# Side-chain substitutions in a minibinder against a Bacillaceae adenosylcobinamide kinase

The target is a bifunctional adenosylcobinamide kinase/adenosylcobinamide-phosphate guanylyltransferase from Bacillaceae.

Target sequence: MHFITGGAFNGKSKWAKKHYQLTKRKDVYWYNGYEQIFFSTIVLPDHGVVIVNGVEYVIRSCIQSTTRQQLQEELKRWKAWEELEKSRKFIIIGSDVGKGVVPIEAENRKWRDYVGWFYQDLVNVCDRVDVIWYGLSQTIKS

Starting minibinder: GESPKEIIRRAVKFGAKMLREEGIKVDYKELYSLAEQALREYPDADASDVVPFIIEQVRKRLN

Backbone model:
């Protein structure tokens, strides 16, 4: 499983599309978190590539009804799906919310905490982690 | 990839939806102007960059 992170406007999505040659594949299941999707919206197919772009916004969409344990269980479900077949790949793209978030309200503090914890869990669970900076990748785990 | 017009349209659509859910009045001329600004500064941006940018700029104007 591959976690791709970095600041907004650093080209994370473009980098991921190029790195995995996604425009050349028909079995790509792309989920945009800014479309206010839930974790249940993300369907795990029999094979192919699943991408969650803006996972911090998936968390935001369910922040009032989701526990930290439920987020961890979702991550385990994604990992288990990927591990069962070599043809399966799960990719998570998420921005650093500490830099792109306007002044802190209580709900925004909860959101930042949940995203921070989830990113720690992603670093621990993913076999590869890349930070994208001005379109360049720094692999920090592989 | 998505054309600049498609990125702008998508970013304004979902940026407006998020602002309305926060109870913020939406000015579409402002949102289009902000989305165009973001792509001028960052030609490689996609809607996942532009949506949070629009929301941040609108909130900043209100404060």
């Amino acid at each position: 499983m591959h976690f791709i992170t970095g600041g907004a406007f650093n080209g994370k999505s473009k980098w991921a599309k190029k790195h995995y040659q996604l425009t050349k594949r028909k079995d790509v299941y792309w989920y945009n978190g800014y479309e206010q999707i839930f974790f249940s919206t993300i369907v795990l197919p029999d094979h192919g590539v699943v991408i969650v772009n803006g996972v911090e916004y998936v968390i935001r969409s369910c922040i009032q009804s989701t526990t930290r344990q439920q987020l961890q269980e979702e991550l385990k479900r994604w990992k288990a799906w990927e591990e069962l077949e070599k043809s399966r790949k799960f990719i998570i793209i998420g921005s650093d919310v500490g830099k792109g978030v306007v002044p802190i309200e209580a709900e925004n503090r909860k959101w930042r905490d949940y995203v921070g914890w989830f990113y720690q869990d992603l670093v621990n669970v993913c076999d590869r982690v890349d930070v994208i900076w001005y379109g360049l990748s720094q692999t920090i785990k592989s | 990839g998505e054309s600049p017009k498609e990125i702008i349209r998508r970013a304004v659509k979902f940026g407006a939806k998020m602002l309305r859910e926060e109870g913020i009045k939406v000015d579409y001329k402002e949102l289009y102007s902000l989305a165009e600004q973001a792509l001028r500064e960052y030609p490689d941006a996609d809607a996942s960059d532009v949506v949070p940018f629009i929301i941040e700029q609108v909130r900043k104007r209100l404060n």

All structures and binding effects described here are computed, and only experiments could confirm them.

## Trial 1: E56V

With E56V, predicted affinity for the target falls sharply. Binder Glu56, in helix 3, only grazes target Gly100 in the starting design, and the valine variant yields no reliable model of the complex. So marginal a contact does not explain the loss, although valine's poor fit to helices may contribute. The starting design remains the current lead.

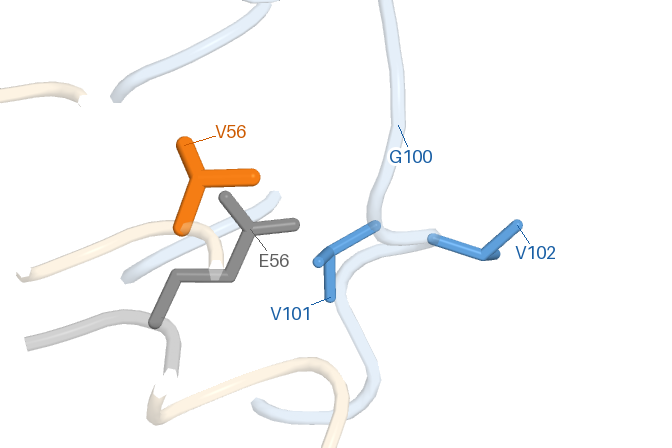
E56V near target Gly100, Val101 and Val102, with the old side chain in gray, the new one in orange and target residues in blue. Throughout, dashed lines are the polar contacts of just the one model drawn; the text goes by what most predictions agree on, which may be fewer bonds.

## Trial 2: A38V

Our calculations indicate that A38V disfavors complex formation. Binder Ala38, in helix 2, rests against the ring of target Phe9, and with valine the binder cannot be placed with confidence. An aromatic ring generally suits a nonpolar neighbor, but this site may have room for little more than a methyl group. Alanine stays.

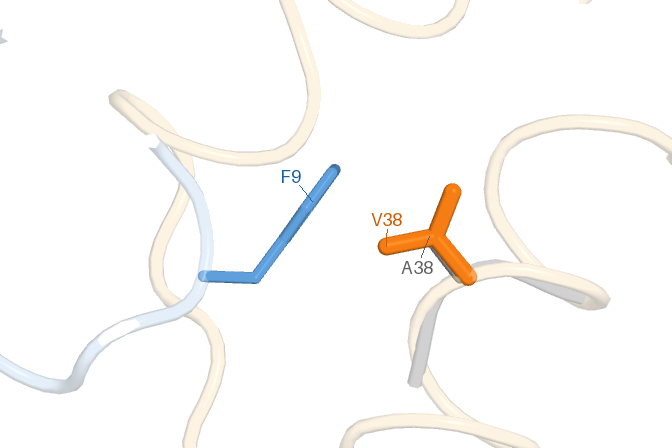
A38V beside target Phe9.

## Trial 3: P52F and R59W

P52F and R59W, placed together in the current lead, appear highly unfavorable to predicted binding. Both lie in binder helix 3, where Pro52 touches target Tyr57 and Arg59 sits near the like charge of target Arg60. The variant has no dependable bound arrangement. The large rings may crowd the interface, but neither can be blamed individually, and both are discarded.

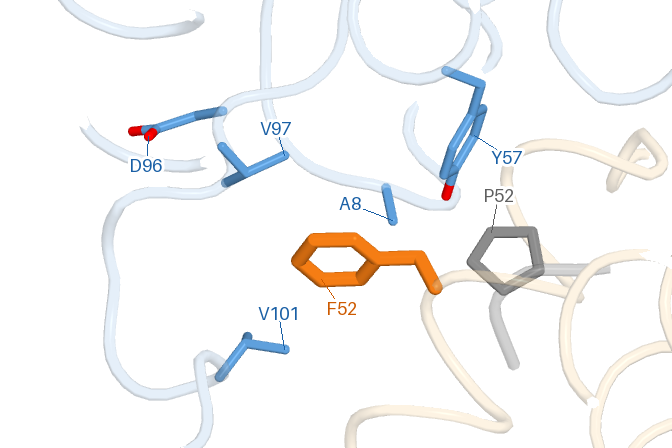
P52F among target Ala8, Tyr57, Asp96, Val97 and Val101.

## Trial 4: D49E

Following D49E, the binder is expected to bind more weakly. Binder Asp49, in helix 3, lies against target Phe9 and hydrogen bonds to its backbone. Glutamate keeps the charge but adds a methylene group, and the modelled complex becomes uncertain. The site may depend on the reach of the side chain as well as its charge. Aspartate is retained.

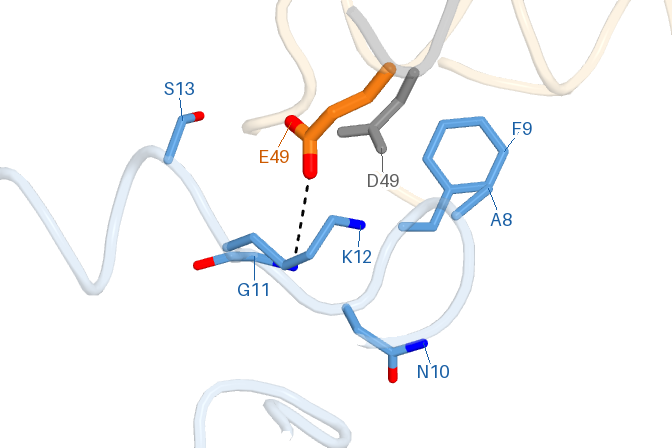
D49E beside the target segment from Ala8 to Ser13.

## Trial 5: A45L and V51F

With A45L and V51F, computed affinity drops steeply. Binder Ala45, in the loop before helix 3, touches target Phe9, while Val51, within that helix, touches target Tyr34. No credible placement emerges once both are enlarged. These contacts may leave little spare room, though the trial cannot say which substitution does the damage. Neither is kept.

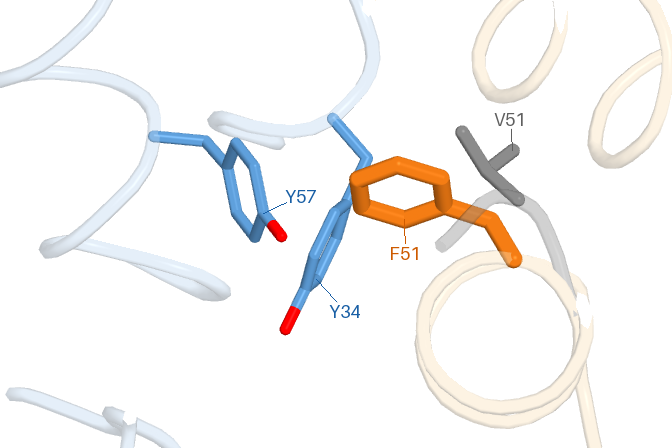
V51F near target Tyr34 and Tyr57.

## Trial 6: F14E

The calculations indicate that F14E strongly disfavors complex formation. Binder Phe14, in helix 1, lies against target Tyr34 and Glu35, and the glutamate variant gives no trustworthy complex. The substitution removes a broad aromatic surface and brings a negative charge toward an acidic target residue, either of which could be costly. The current lead is unchanged.

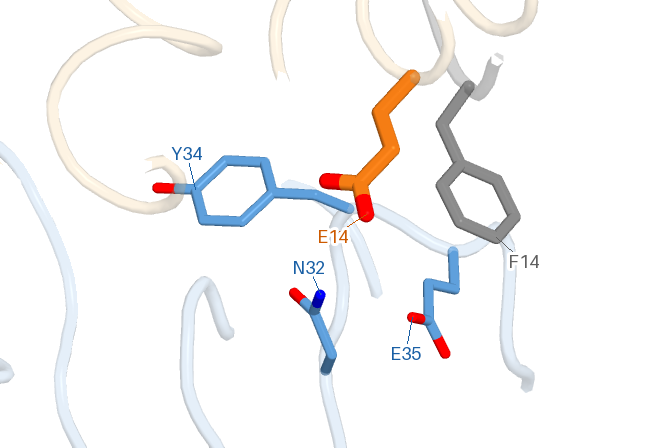
F14E near target Asn32, Tyr34 and Glu35.

## Trial 7: F14Y and M18F

Introduced together, F14Y and M18F appear favorable to predicted binding. Both sit in binder helix 1. Tyr14 preserves the contacts that phenylalanine makes with target Tyr34 and Glu35. At position 18, methionine touches target Gln36 and Tyr57, whereas phenylalanine also reaches Tyr34 and Arg60.

A flat ring plausibly suits this patch of tyrosine and arginine side chains. The wider contact suggests a role for Phe18, but the substitutions are not tested separately, so the gain belongs to the pair. Both enter the current lead.

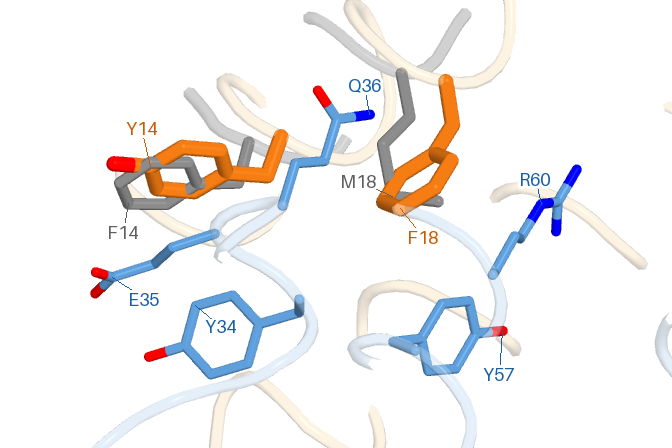
F14Y and M18F against target Tyr34, Glu35, Gln36, Tyr57 and Arg60.

## Trial 8: P52H

Following P52H, the binder is predicted to bind more strongly. Proline at this helix 3 position simply touches target Tyr57. Histidine lies against both Tyr57 and Glu56 of the target and hydrogen bonds to each, with a backbone hydrogen bond to Tyr57 as well. The binder also shifts on the target, bringing Tyr57 into contact with binder Val51 and into a backbone hydrogen bond with binder Ser48.

Histidine offers a ring and polar nitrogens in one side chain, a likely match for tyrosine, and replacing proline may also ease the helix. The earlier phenylalanine here came with R59W, so it gives no clean comparison. His52 is carried forward.

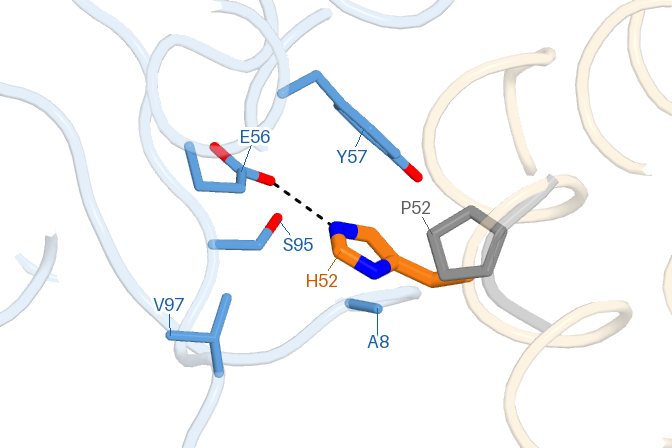
P52H among target Ala8, Glu56, Tyr57, Ser95 and Val97.

## Trial 9: S48Q

With S48Q, predicted affinity rises substantially. Binder Ser48, early in helix 3, has only its backbone hydrogen bond with target Tyr57. Glutamine instead hydrogen bonds to the backbone of target Gly33 and Tyr34 and nestles against Tyr34, Asn53 and Gly54. Its longer side chain probably delivers an amide to backbone groups beyond the reach of serine.

Elsewhere, binder Asp49 gains contact with target Ala8, binder Ile55 meets target Tyr57, and binder Arg59 forms a salt bridge with target Glu105. Binder Val51 leaves target Tyr57 and His52 releases target Glu56, so those contacts seem dispensable. Gln48 joins the current lead.

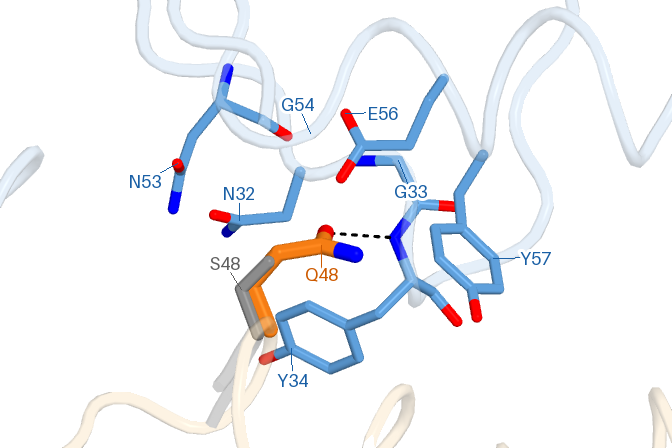
S48Q with target Gly33, Tyr34, Asn53, Gly54 and Tyr57.

## Trial 10: Y14R

Our calculations indicate that Y14R heavily disfavors complex formation. Binder Tyr14 covers target Tyr34 and Glu35 from helix 1, and with arginine no convincing bound model is found. A positive charge might seem a good partner for Glu35, yet both charged replacements at this position fare badly, while phenylalanine and tyrosine support the interface. The aromatic ring is the likely requirement, and Tyr14 stays.

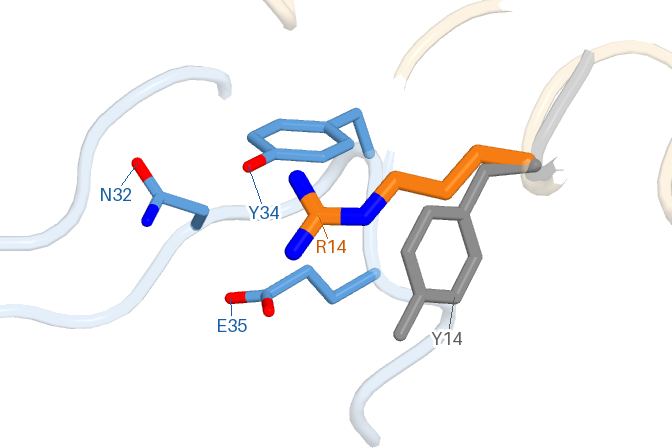
Y14R, laid onto the current lead's pose, near target Asn32, Tyr34 and Glu35.

## Trial 11: A38L

Placed in the current lead, A38L appears unfavorable to predicted binding. Leucine still touches target Phe9 from helix 2, and binder Asp44 gains close contact with target Lys14. However, binder Ala45 loses Phe9, while binder Arg10 and Gln48 no longer lie against target Tyr34 and Asn53, respectively. Together with the valine result, this suggests that extra bulk at position 38 disturbs the seating of the binder. Ala38 is kept.

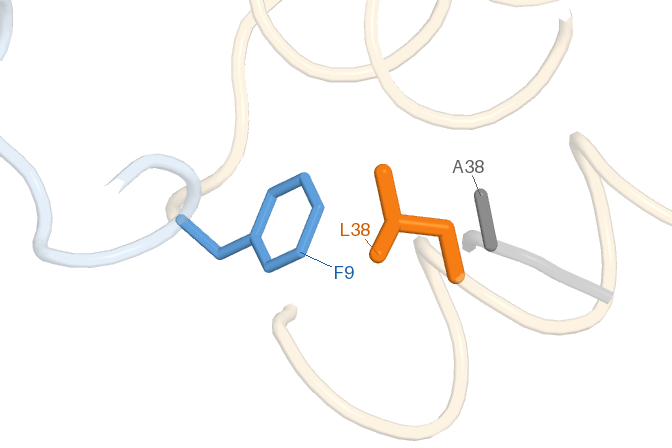
A38L beside target Phe9.

## Trial 12: H52V

Following H52V, the binder is expected to bind much more weakly. Valine still touches target Tyr57 but cannot supply histidine's side-chain hydrogen bond. Binder Asp44 gains contact with target Lys14, yet binder Phe18 loses target Tyr34, and the hydrogen bonds from binder Glu21 to target Gln36 and from binder Gln48 to the target Gly33 backbone disappear.

Both proline and valine offer only nonpolar contact here, and both trail histidine. Its polar ring may therefore help align the wider interface. His52 remains.

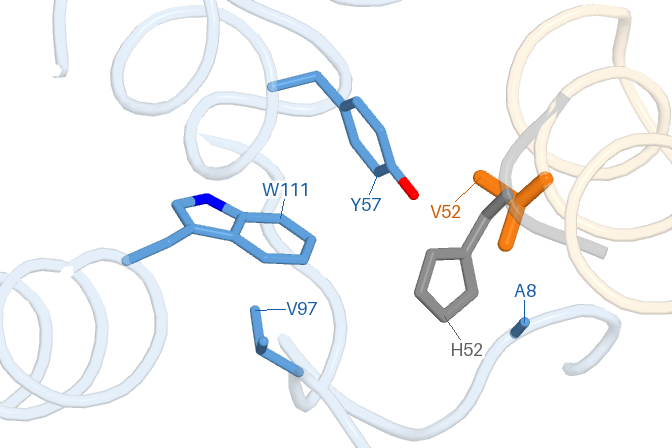
H52V among target Ala8, Tyr57, Val97 and Trp111.

## Trial 13: Q48A

With Q48A, computed affinity declines markedly. Alanine keeps a contact with target Tyr34 but gives up glutamine's hydrogen bonds to the Gly33 and Tyr34 backbone, along with its contacts to Asn53 and Gly54. Neighboring binder Asp49 also loses target Ala8. Since serine and alanine both fall well short of glutamine, the position seems to need length together with a polar tip. Gln48 is retained.

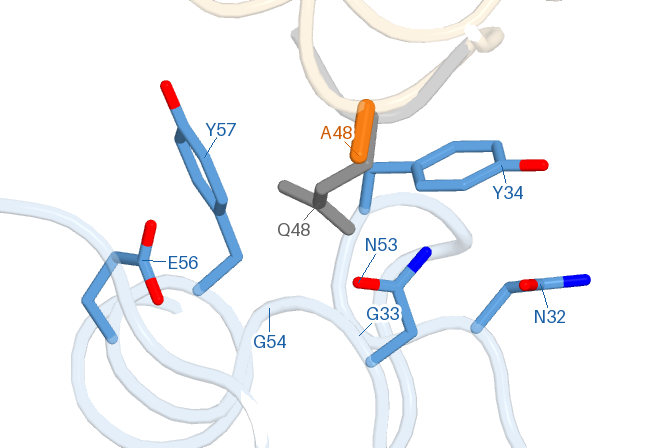
Q48A with target Gly33, Tyr34, Asn53, Gly54 and Tyr57.

## Trial 14: D46S

The calculations indicate that D46S strongly disfavors complex formation. In the current lead, binder Asp46 hydrogen bonds to target Ser13 and Asn53 from the loop before helix 3. The serine variant cannot be positioned reliably. A short hydroxyl side chain probably cannot span these partners as a carboxylate does, and the aspartate may also stabilize the start of the helix. It stays in place.

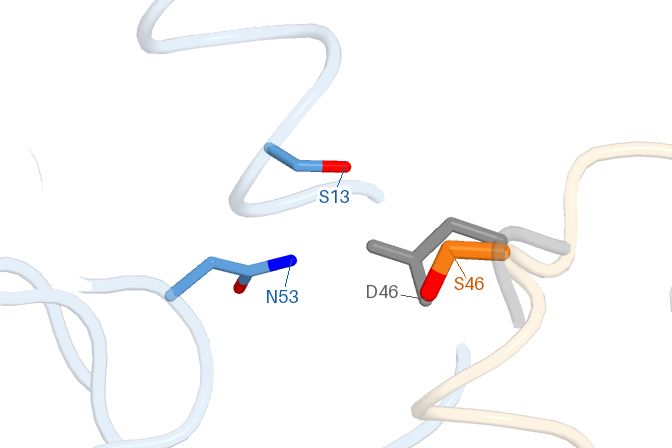
D46S, laid onto the current lead's pose, near target Ser13 and Asn53.

## Trial 15: D49S

In the current lead, D49S appears unfavorable to predicted binding. Binder Asp49 touches target Ala8 and Phe9 and hydrogen bonds to the Phe9 backbone. Serine preserves only the nonbonded contact with Phe9. Although polar, it seems too short to engage this target loop fully, and the substitution is dropped.

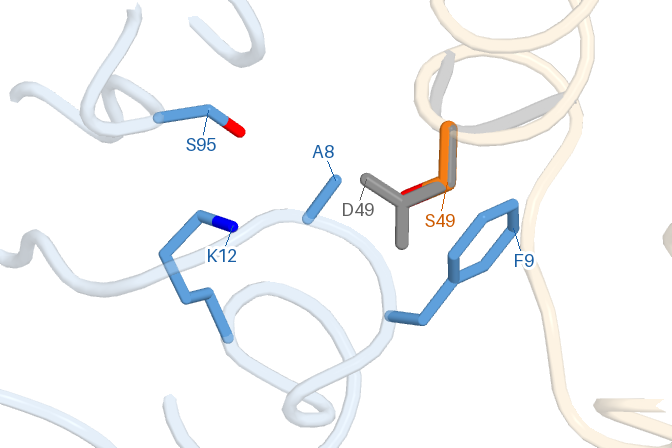
D49S among target Ala8, Phe9, Lys12 and Ser95.

## Trial 16: D49E

Following D49E, now made in the current lead, the binder is again predicted to bind more weakly. This time glutamate keeps both the contact with target Phe9 and the hydrogen bond to its backbone, but loses Ala8. Binder Arg59 gains a hydrogen bond to target Asn108, while binder Arg10 loses its salt bridge to target Glu35 and binder Phe18 leaves target Tyr34 and Gln36.

The longer side chain may preserve its own hydrogen bond at the price of displacing helix 1. With shorter and longer replacements both faring worse, aspartate seems the best fit and is kept.

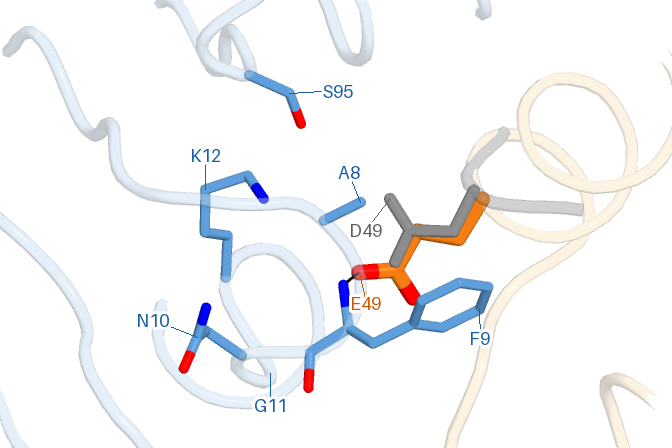
D49E beside target Ala8, Phe9, Asn10, Gly11, Lys12 and Ser95.

## Trial 17: R59H

With R59H, predicted affinity is essentially maintained. Binder Arg59, late in helix 3, forms a salt bridge with target Glu105 and touches Asn108, but also lies near the positive charge of target Arg60. Histidine exchanges all of this for contact with target Val102. The lost attraction may be offset by the relieved repulsion and the new contact, or the site may simply matter little. The current lead keeps Arg59.

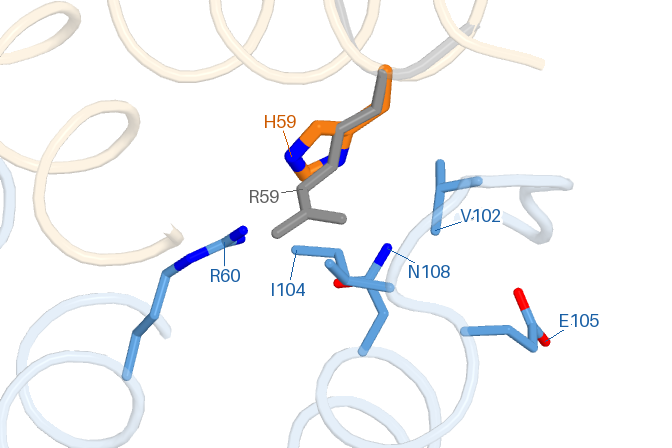
R59H among target Arg60, Val102, Ile104, Glu105 and Asn108.

## What the predictions favor for this target

The best design overall is that of trial 9, carrying F14Y, M18F, S48Q and P52H. Its modelled interface is confident, and its predicted binding is far better than that of the starting design.

Final minibinder: GESPKEIIRRAVKYGAKFLREEGIKVDYKELYSLAEQALREYPDADAQDVVHFIIEQVRKRLN

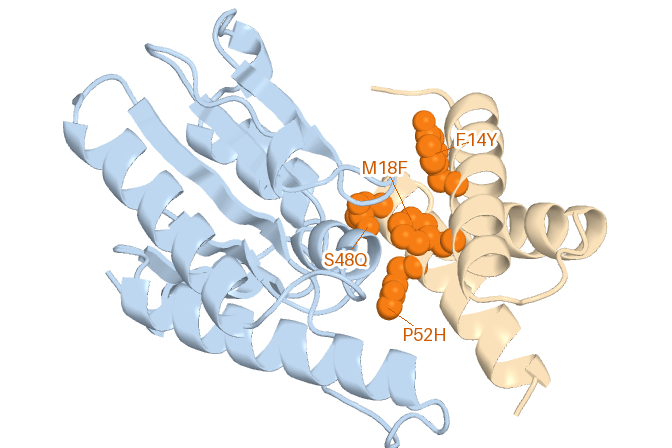
The whole final complex, with the target in pale blue, the binder in pale orange and the side chains that differ from the start as orange spheres.

Around target Tyr34 and Tyr57, the predictions favor rings and well-placed polar groups. Binder position 14 needs an aromatic side chain, and Tyr14 with Phe18 is the better pairing tried. Glutamine at 48, which reaches the target backbone at Gly33 and Tyr34, gives the largest gain. Histidine at 52 both touches and hydrogen bonds to target Tyr57.

Around target Phe9, the predictions favor compact side chains: alanine at binder position 38, aspartate at 49 for the Phe9 backbone, and aspartate at 46 for target Ser13 and Asn53. The final model also has salt bridges from binder Arg10, Glu22 and Asp44 to target Glu35, Arg60 and Lys14, respectively, though no trial tests them directly. Binder position 59 accepts arginine or histidine about equally.

The substitutions to avoid, by these predictions, are charge at binder position 14, added bulk at 38, shortening at 46 or 48, a change of length at 49, and valine at 52 or 56. Joint enlargement at 45 and 51, or large aromatics at both 52 and 59, is also disfavored, although those positions' individual shares are unknown.